The target is a peptidylprolyl isomerase.

Target sequence: MGVNVQHHEEGTGAQPTPGQTVTIDYTGYLKDESKPDNKGNKFDSSIGRGDFVTKIGVGQVIKGWDEGVVQMKVGGKATLEISSDYGYGARGFPGHIPPNSDLIFDVHLKNVQ

Starting nanobody sequence: QVQLQESGGGLVQPGGSLRLSCAASGFIFRLQLMYWVRQAPGEGREWVSVISLDDGSTYYADSVKGRFTIARDNVKNTLYLLMDSLKSDDTAVYYCAAVQYLVRPGSRSYHWGQGTQVTVSS

A model of the two together, with the target as the first chain:
Amino acid sequence: MGVNVQHHEEGTGAQPTPGQTVTIDYTGYLKDESKPDNKGNKFDSSIGRGDFVTKIGVGQVIKGWDEGVVQMKVGGKATLEISSDYGYGARGFPGHIPPNSDLIFDVHLKNVQ
Amino acid sequence: QVQLQESGGGLVQPGGSLRLSCAASGFIFRLQLMYWVRQAPGEGREWVSVISLDDGSTYYADSVKGRFTIARDNVKNTLYLLMDSLKSDDTAVYYCAAVQYLVRPGSRSYHWGQGTQVTVSS
């Protein structure tokens, strides 16, 4: 339940606090334990669309991000493992993310303001 | 600014066909998850069809499988819905929708067009 943060690179910059604006590059996968690194079908990515900018810790993103990204430092790269209740829940995202999907996100925290 | 404009709706008899178009601007069309969604009188919005970003795979609500076809033209930045074998139950306003970033919860993940009316009546 919740979010598990696996740090790959710790980062040397600021750690975000709730209400700050973060700049993130990410790729999201449905969790599939039959696949390497539990990464099933890719359902979203910022690659090619420019970095994603949002306030963090204040409900502007799914709960797994609000709680997971605040554990990172600028420059850091981590994998977020997010339970469905911290993601899209029983509703999922119609035709795209099934109900009760656990999620894997690779996240690069590029900036905090 | 994201802009979505639907067209192609109208009055059609049961068993008839229509092609809806959605002209899009203000974003990189080929990288955007796009939906058709409909709203019948007095009802909530019901998703109809989606086309995947990655491989162009198409998905449909059970109510329209085998009758509707979603397509996109990345050169013209246009999303289509080809509707065959129309039934009275298909009467609705049809919306084109773009999903900006899926990590945003709820309605904040969508940009909506103005809608186009489809009426199936004899």

Every structure and every effect on binding described here is a computer prediction, not a measurement.

Problem: The binder's Leu102, in CDR3, rests against target Asp44, Phe93, His96 and Ile97, while its Arg108 grazes target Gly59 and Gln60. What does Leu102→His/Arg108→Lys do?

Solution: Predicted binding is far weaker, with no reliable pose, so the starting design remains the incumbent. Polar histidine probably suits leucine's largely hydrophobic site poorly, although the substitutions are not tested separately.

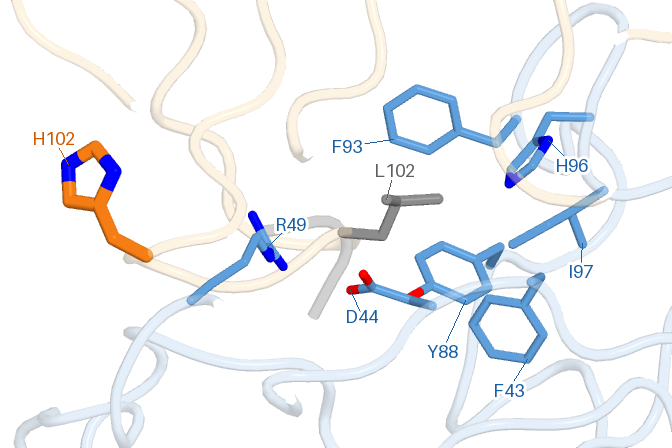
Leu102→His overlaid on the earlier pose, with the old side chain gray, the new one orange and target residues, including Phe93, His96 and Ile97, blue. Only one of the repeated predictions is pictured each time, with dashes for its possible hydrogen bonds; a bond that most other predictions lack is treated as absent in the text.

Problem: Binder Tyr101 lies against target Tyr26, Arg49 and Phe52. Binder Arg104 touches Phe52 and hydrogen-bonds to target Thr54 and the Val53 and Gln60 backbones. How does Tyr101→His/Arg104→Tyr fare?

Solution: This candidate ranks better and becomes the incumbent. His101 hydrogen-bonds to target Tyr26, Tyr104 meets target Phe52 and Val61, and binder Val103 gains packing with target Val61 and Ile62. A closer fit may offset arginine's lost bonds, but neither substitution can be credited alone.

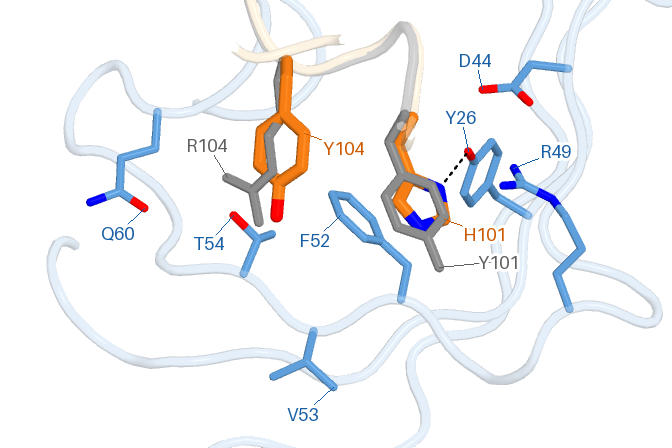
Tyr101→His/Arg104→Tyr beside target Tyr26, Phe52 and Thr54.

Problem: Binder Gln32 brushes target Arg49, and binder Pro105 skims target Gly59, Gln60 and Val61. What follows from Gln32→Tyr/Pro105→Ser?

Solution: Computed binding goes down. Ser105 hydrogen-bonds to the target backbone at Gly59 and Gln60, but Tyr32 finds no lasting partner, and binder His101 loses its packing against target Tyr26. The bulky tyrosine may disturb neighbouring loops.

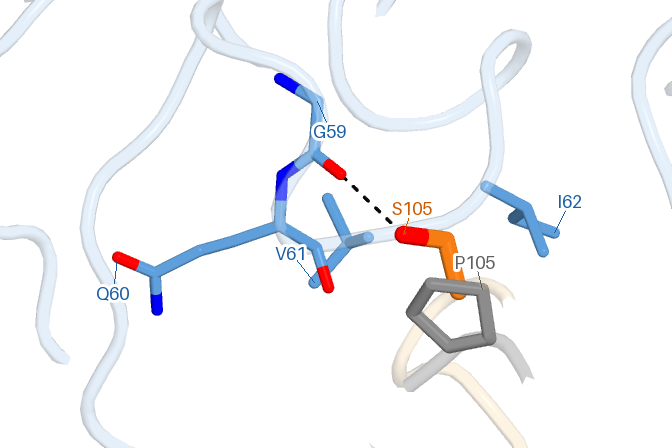
Pro105→Ser beside target Gly59, Gln60 and Val61.

Problem: In the binder's CDR1, Leu31 contacts target Gly48 and Arg49, and Leu33 contacts target His96. What happens with Leu31→Lys/Leu33→Asp?

Solution: The pair is predicted to be severely damaging, and no convincing complex forms. Both substitutions put charge where there was nonpolar packing, and lysine may also repel target Arg49.

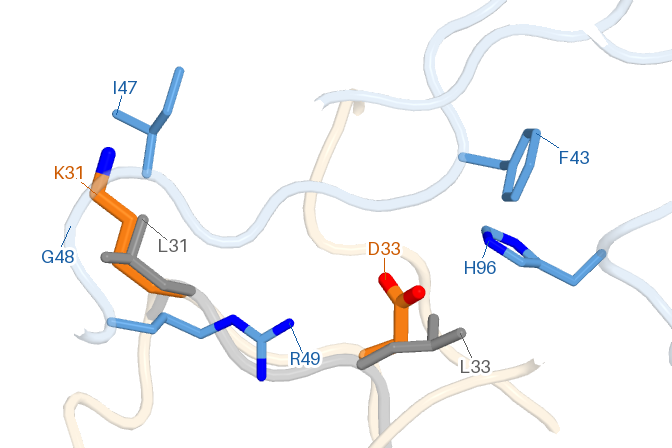
Leu31→Lys/Leu33→Asp overlaid on the earlier pose, near target Gly48, Arg49 and His96.

Problem: Binder Gln32 still only brushes target Arg49, Ser52 in CDR2 has no steady partner, and Pro105 skims target Gly59 to Val61. What about Gln32→Leu/Ser52→Asn/Pro105→Ser?

Solution: The candidate is predicted to bind more tightly, and all three substitutions carry forward. Leu32 settles against target Asp44, Asn52 grazes target His96, and Ser105 again bonds to the target's Gly59 and Gln60 backbones. Since Ser105 also appears in the weaker Tyr32 candidate, the difference likely lies at binder position 32 or 52.

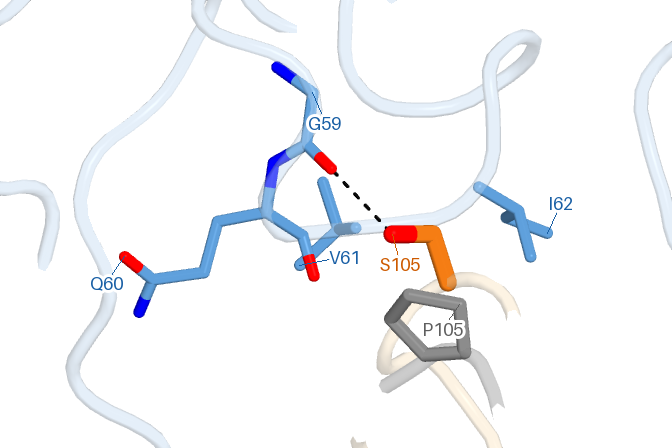
Pro105→Ser with the target stretch from Gly59 to Ile62.

Problem: Binder Phe29 covers target Arg49 and Gly50, and binder Tyr104 now touches target Phe52 and Gln60. What is the effect of Phe29→Ser/Tyr104→Leu?

Solution: The pair is predicted to be tolerated, ranking about level, and the incumbent stays. Ser29 makes no steady contact, while Leu104 still reaches target Phe52. Neither binder ring seems essential.

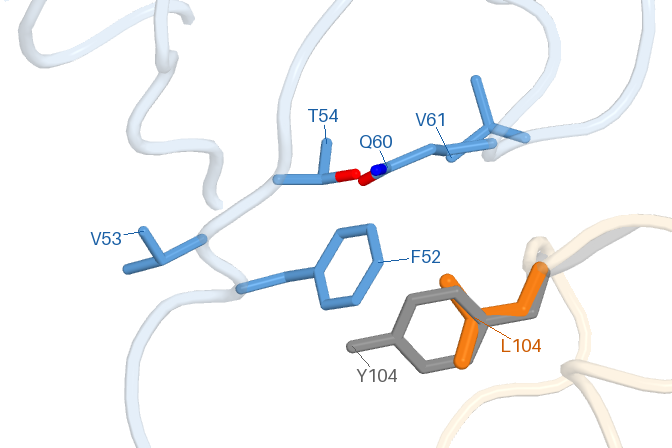
Tyr104→Leu beside target Phe52 and Gln60.

Problem: Binder Phe29 meets target Arg49 and Gly50, Leu102 sits among target Phe43, Asp44, Phe93 and His96, and Ser109 touches target Phe93. How does Phe29→Arg/Leu102→Asp/Ser109→Leu compare?

Solution: It ranks far worse and cannot be placed with confidence. A plausible cause is Asp102, which would bring a negative charge among the target's rings and close to its Asp44, though the other substitutions may contribute.

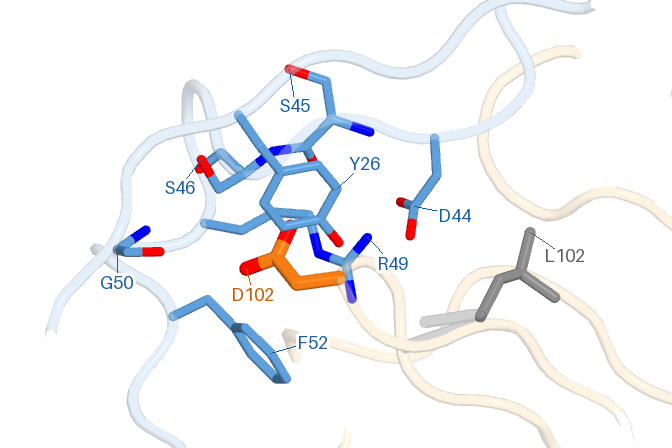
Leu102→Asp overlaid on the earlier pose, with target Asp44, Arg49 and Phe52.

Problem: Binder Leu32 leans on target Asp44, and binder Val99 on target Phe93. Where does Leu32→Asn/Val99→Glu lead?

Solution: Computed binding goes down sharply, leaving no dependable pose. Both side chains turn polar, and glutamate is probably a poor neighbour for the target's Phe93 ring.

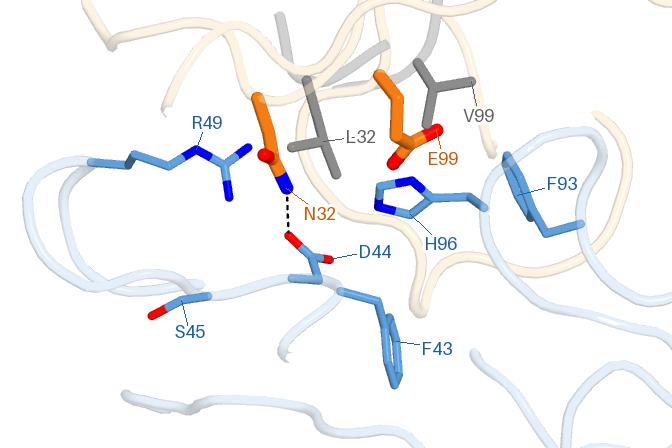
Leu32→Asn/Val99→Glu with target Asp44 and Phe93.

Problem: Binder Tyr35 touches target Pro94 and hydrogen-bonds to its backbone, the binder's Gln100 backbone bonds to target Arg49, and Leu102 fills the site by target Phe43 and Phe93. What comes of Tyr35→Lys/Gln100→Leu/Leu102→Phe?

Solution: This candidate is predicted to bind far more weakly, and its placement is uncertain. Losing the tyrosine or crowding the leucine site could each be responsible.

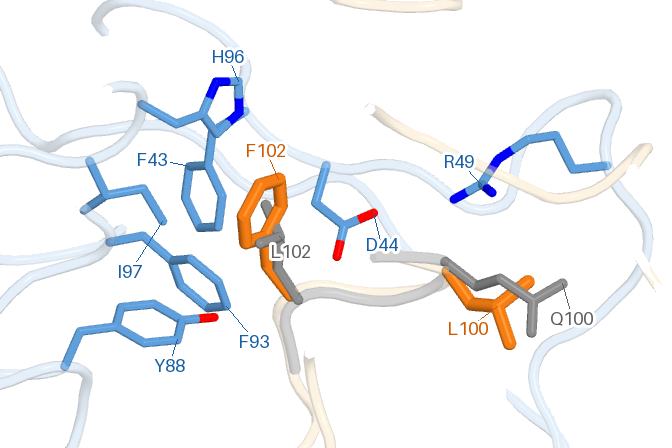
Gln100→Leu/Leu102→Phe with target Phe43, Arg49 and Phe93.

Problem: Binder His101 now hydrogen-bonds to target Arg49 and touches target Phe52, while binder Ser105 bonds to the target's Gly59 and Gln60 backbones. What does His101→Gly/Ser105→Pro do?

Solution: Predicted binding is much weaker. Gly101 only grazes target Asp44 and Arg49, and Pro105 sits loosely by target Ile62 and Tyr88. Glycine removes packing and proline cannot donate serine's hydrogen bonds, so together they may let CDR3 slip.

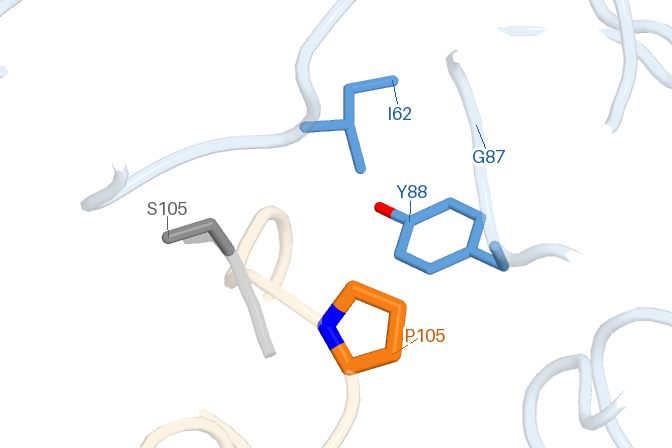
Ser105→Pro near target Ile62 and Tyr88, with the old binder overlaid on the new pose.

Problem: Binder Leu102 and Tyr110 both press on target Phe93, with leucine also reaching target Phe43, Asp44 and His96. How does Leu102→Phe/Tyr110→Lys fare?

Solution: It ranks far worse. Yet Phe102 keeps those contacts and adds packing with target Tyr88 and Ile97, and Lys110 still touches Phe93. Binder Val50 and Arg108 lose interactions elsewhere, but the contacts do not readily explain so large a drop.

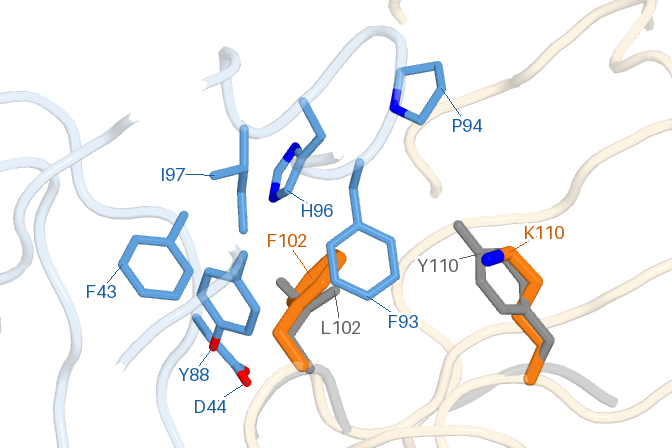
Leu102→Phe/Tyr110→Lys among target Tyr88, Phe93 and Ile97.

Problem: Binder Arg30 bonds to the target's Gly48 backbone and lies against target Arg49 despite their like charges. Binder Asn52 grazes target His96, and His101 engages target Arg49 and Phe52. What about Arg30→Thr/Asn52→Tyr/His101→Tyr?

Solution: The combination is predicted to be strongly damaging. Thr30 keeps only a backbone bond to target Arg49, Tyr52 hydrogen-bonds to target His96, and Tyr101 meets target Tyr26, Arg49 and Phe52. Binder Tyr59 leaves target Gly95, hinting that the larger rings shift the fit, but the cause is unclear.

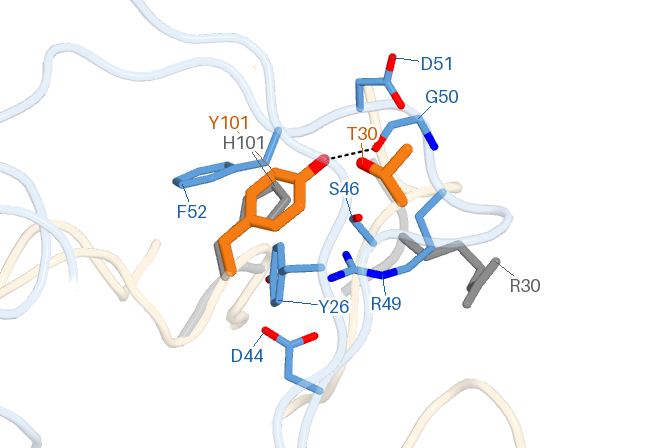
Arg30→Thr/His101→Tyr beside target Tyr26, Arg49 and Phe52.

Problem: Binder Leu102 occupies the site by target Phe43 and Phe93, and binder Val103 nestles among target Tyr26, Phe52, Trp65 and Phe105. What follows from Leu102→Asn/Val103→Tyr?

Solution: Computed binding goes down steeply, and no trustworthy pose emerges. Asparagine is probably too polar for the first site, and tyrosine may be too large for the second.

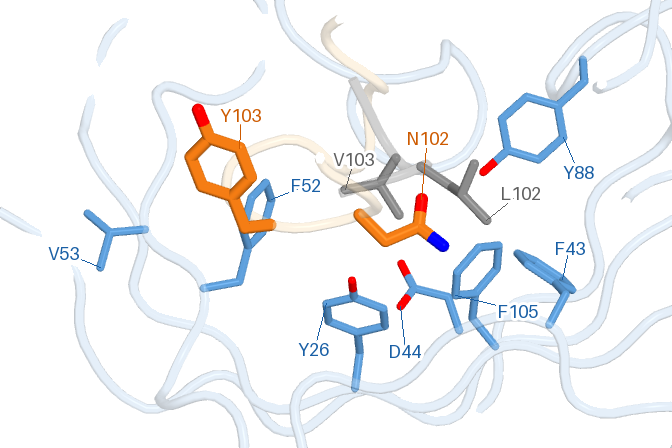
Leu102→Asn/Val103→Tyr overlaid on the earlier pose, with target Tyr26, Phe43, Phe52 and Phe105.

Problem: Binder Arg30 engages target Gly48 and Arg49, and binder Leu102 touches target Phe43, Asp44, Phe93 and His96. How does Arg30→Val/Leu102→Phe compare?

Solution: The candidate is predicted to bind more weakly. Val30 hardly reaches target Arg49, and Phe102 packs more widely but loses its backbone bond to target Asp44. The recurring losses with Phe102 suggest that leucine's shape fits better, although that substitution never appears alone.

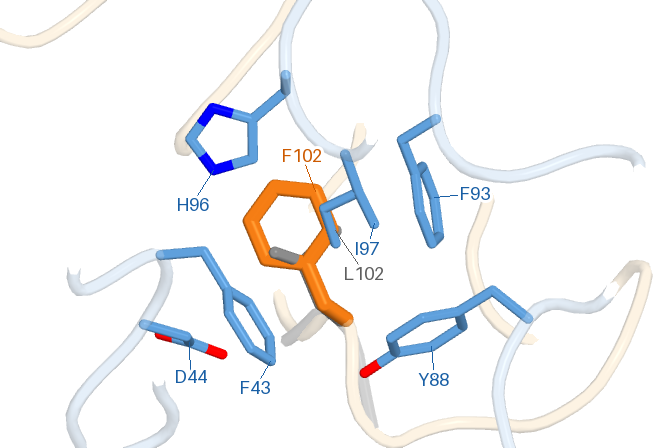
Leu102→Phe among target Phe43, Asp44 and Phe93.

Problem: Binder Arg30 and His101 both hydrogen-bond to target Arg49; the former also bonds to target Gly48, and the latter touches target Phe52. What happens with Arg30→Gln/His101→Ile?

Solution: Predicted binding is essentially unchanged, so the incumbent stays. The hydrogen bonds go, but Gln30 rests on target Arg49 and Ile101 on target Phe52. Packing may be what matters at 101, or relief of the repulsion between arginines may offset the losses.

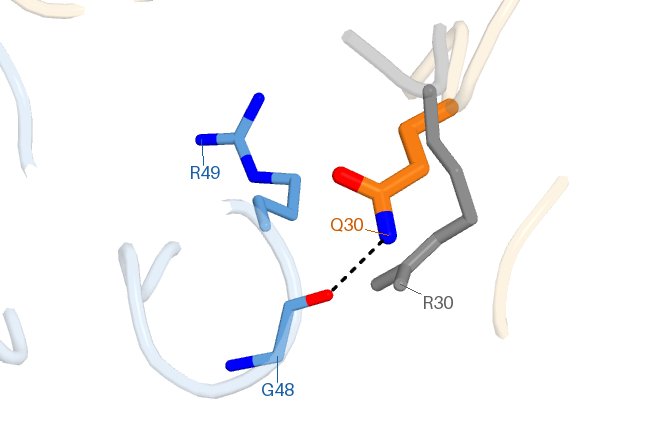
Arg30→Gln beside target Gly48 and Arg49.

Problem: Binder Val103 sits in the pocket of target Tyr26, Phe52, Trp65 and Phe105, with a backbone bond to target Ile62. Binder Gly106 has no steady contact. What does Val103→Pro/Gly106→Glu do?

Solution: The pair is predicted to be advantageous and gives the new incumbent. Pro103 keeps the backbone bond and most of the pocket contacts, while Glu106 forms a salt bridge with target Arg91. The charge pairing, a stiffer loop or both could explain the gain.

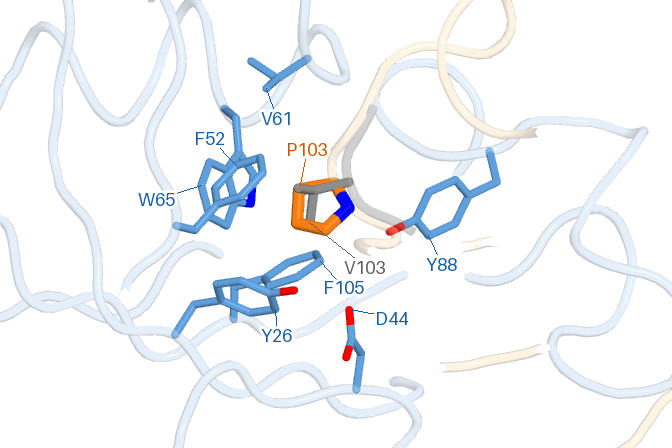
Val103→Pro among target Tyr26, Phe52 and Trp65.

Problem: Binder Tyr104 leans on target Phe52, and binder Ser105 bonds to the target's Gly59 and Gln60 backbones and touches its Val61. Where does Tyr104→Arg/Ser105→Pro lead?

Solution: Predicted binding is stronger, and both starting residues return to the incumbent. Arg104 keeps the Phe52 contact and hydrogen-bonds to target Thr54, the Val53 and Gln60 backbones and, through its own backbone, target Tyr88. Pro105 lies against target Gln60 and Val61. Arginine's bonds plausibly outweigh serine's, and the earlier loss with Pro105 may owe more to the accompanying Gly101.

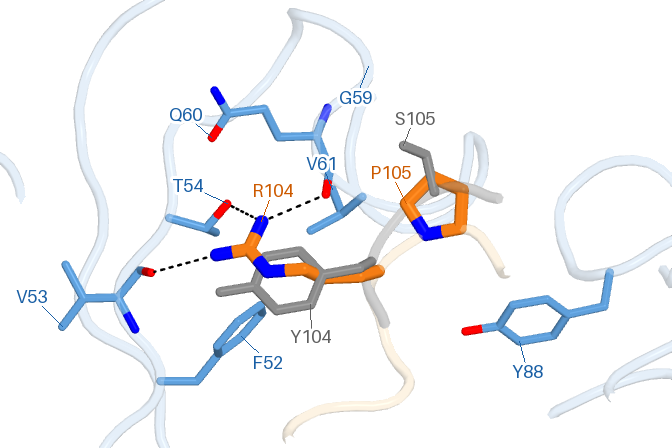
Tyr104→Arg/Ser105→Pro beside target Phe52, Val53, Thr54 and Gln60.

This candidate is the best overall, ranking far better than the start, with a confidently predicted interface. Its net substitutions are Gln32→Leu/Ser52→Asn/Tyr101→His/Val103→Pro/Gly106→Glu.

Final sequence: QVQLQESGGGLVQPGGSLRLSCAASGFIFRLLLMYWVRQAPGEGREWVSVINLDDGSTYYADSVKGRFTIARDNVKNTLYLLMDSLKSDDTAVYYCAAVQHLPRPESRSYHWGQGTQVTVSS

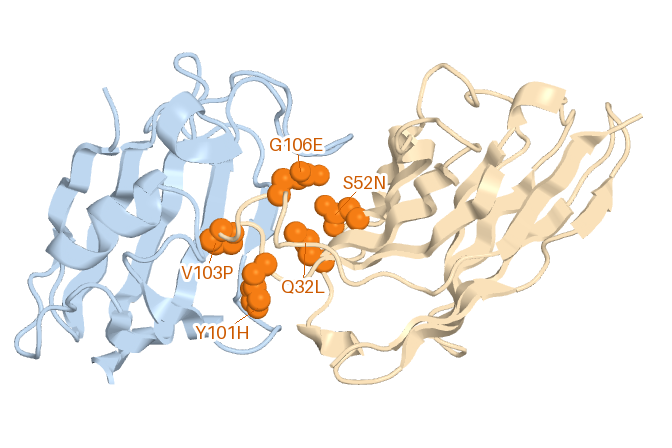
The whole final complex, with the target pale blue, the binder pale orange and side chains that differ from the start as orange spheres.

The predictions favor a binder whose CDR3 places compact hydrophobic side chains among the target's rings: leucine at 102, beside target Phe43 and Phe93, and proline or valine at 103, in the pocket around target Trp65. Binder position 101 appears to need a side chain that reaches target Phe52, such as histidine or isoleucine. Position 104 also covers that ring, and arginine there, paired with Pro105, adds hydrogen bonds around target Thr54. Glutamate at 106 complements target Arg91. In CDR1, Leu32, Leu33 and Tyr35 supply supporting contacts with target Asp44 and the loop from Phe93 to His96.

The predictions disfavor polar, charged or aromatic replacements at binder position 102, tyrosine at 103, glycine at 101, and new charges at the packing positions 31, 33, 35, 99 and 110. Because the substitutions come in groups, each of these preferences is an inference. Together they suggest keeping the centre of the interface snug and nonpolar, and adding charge where the target offers a partner for it.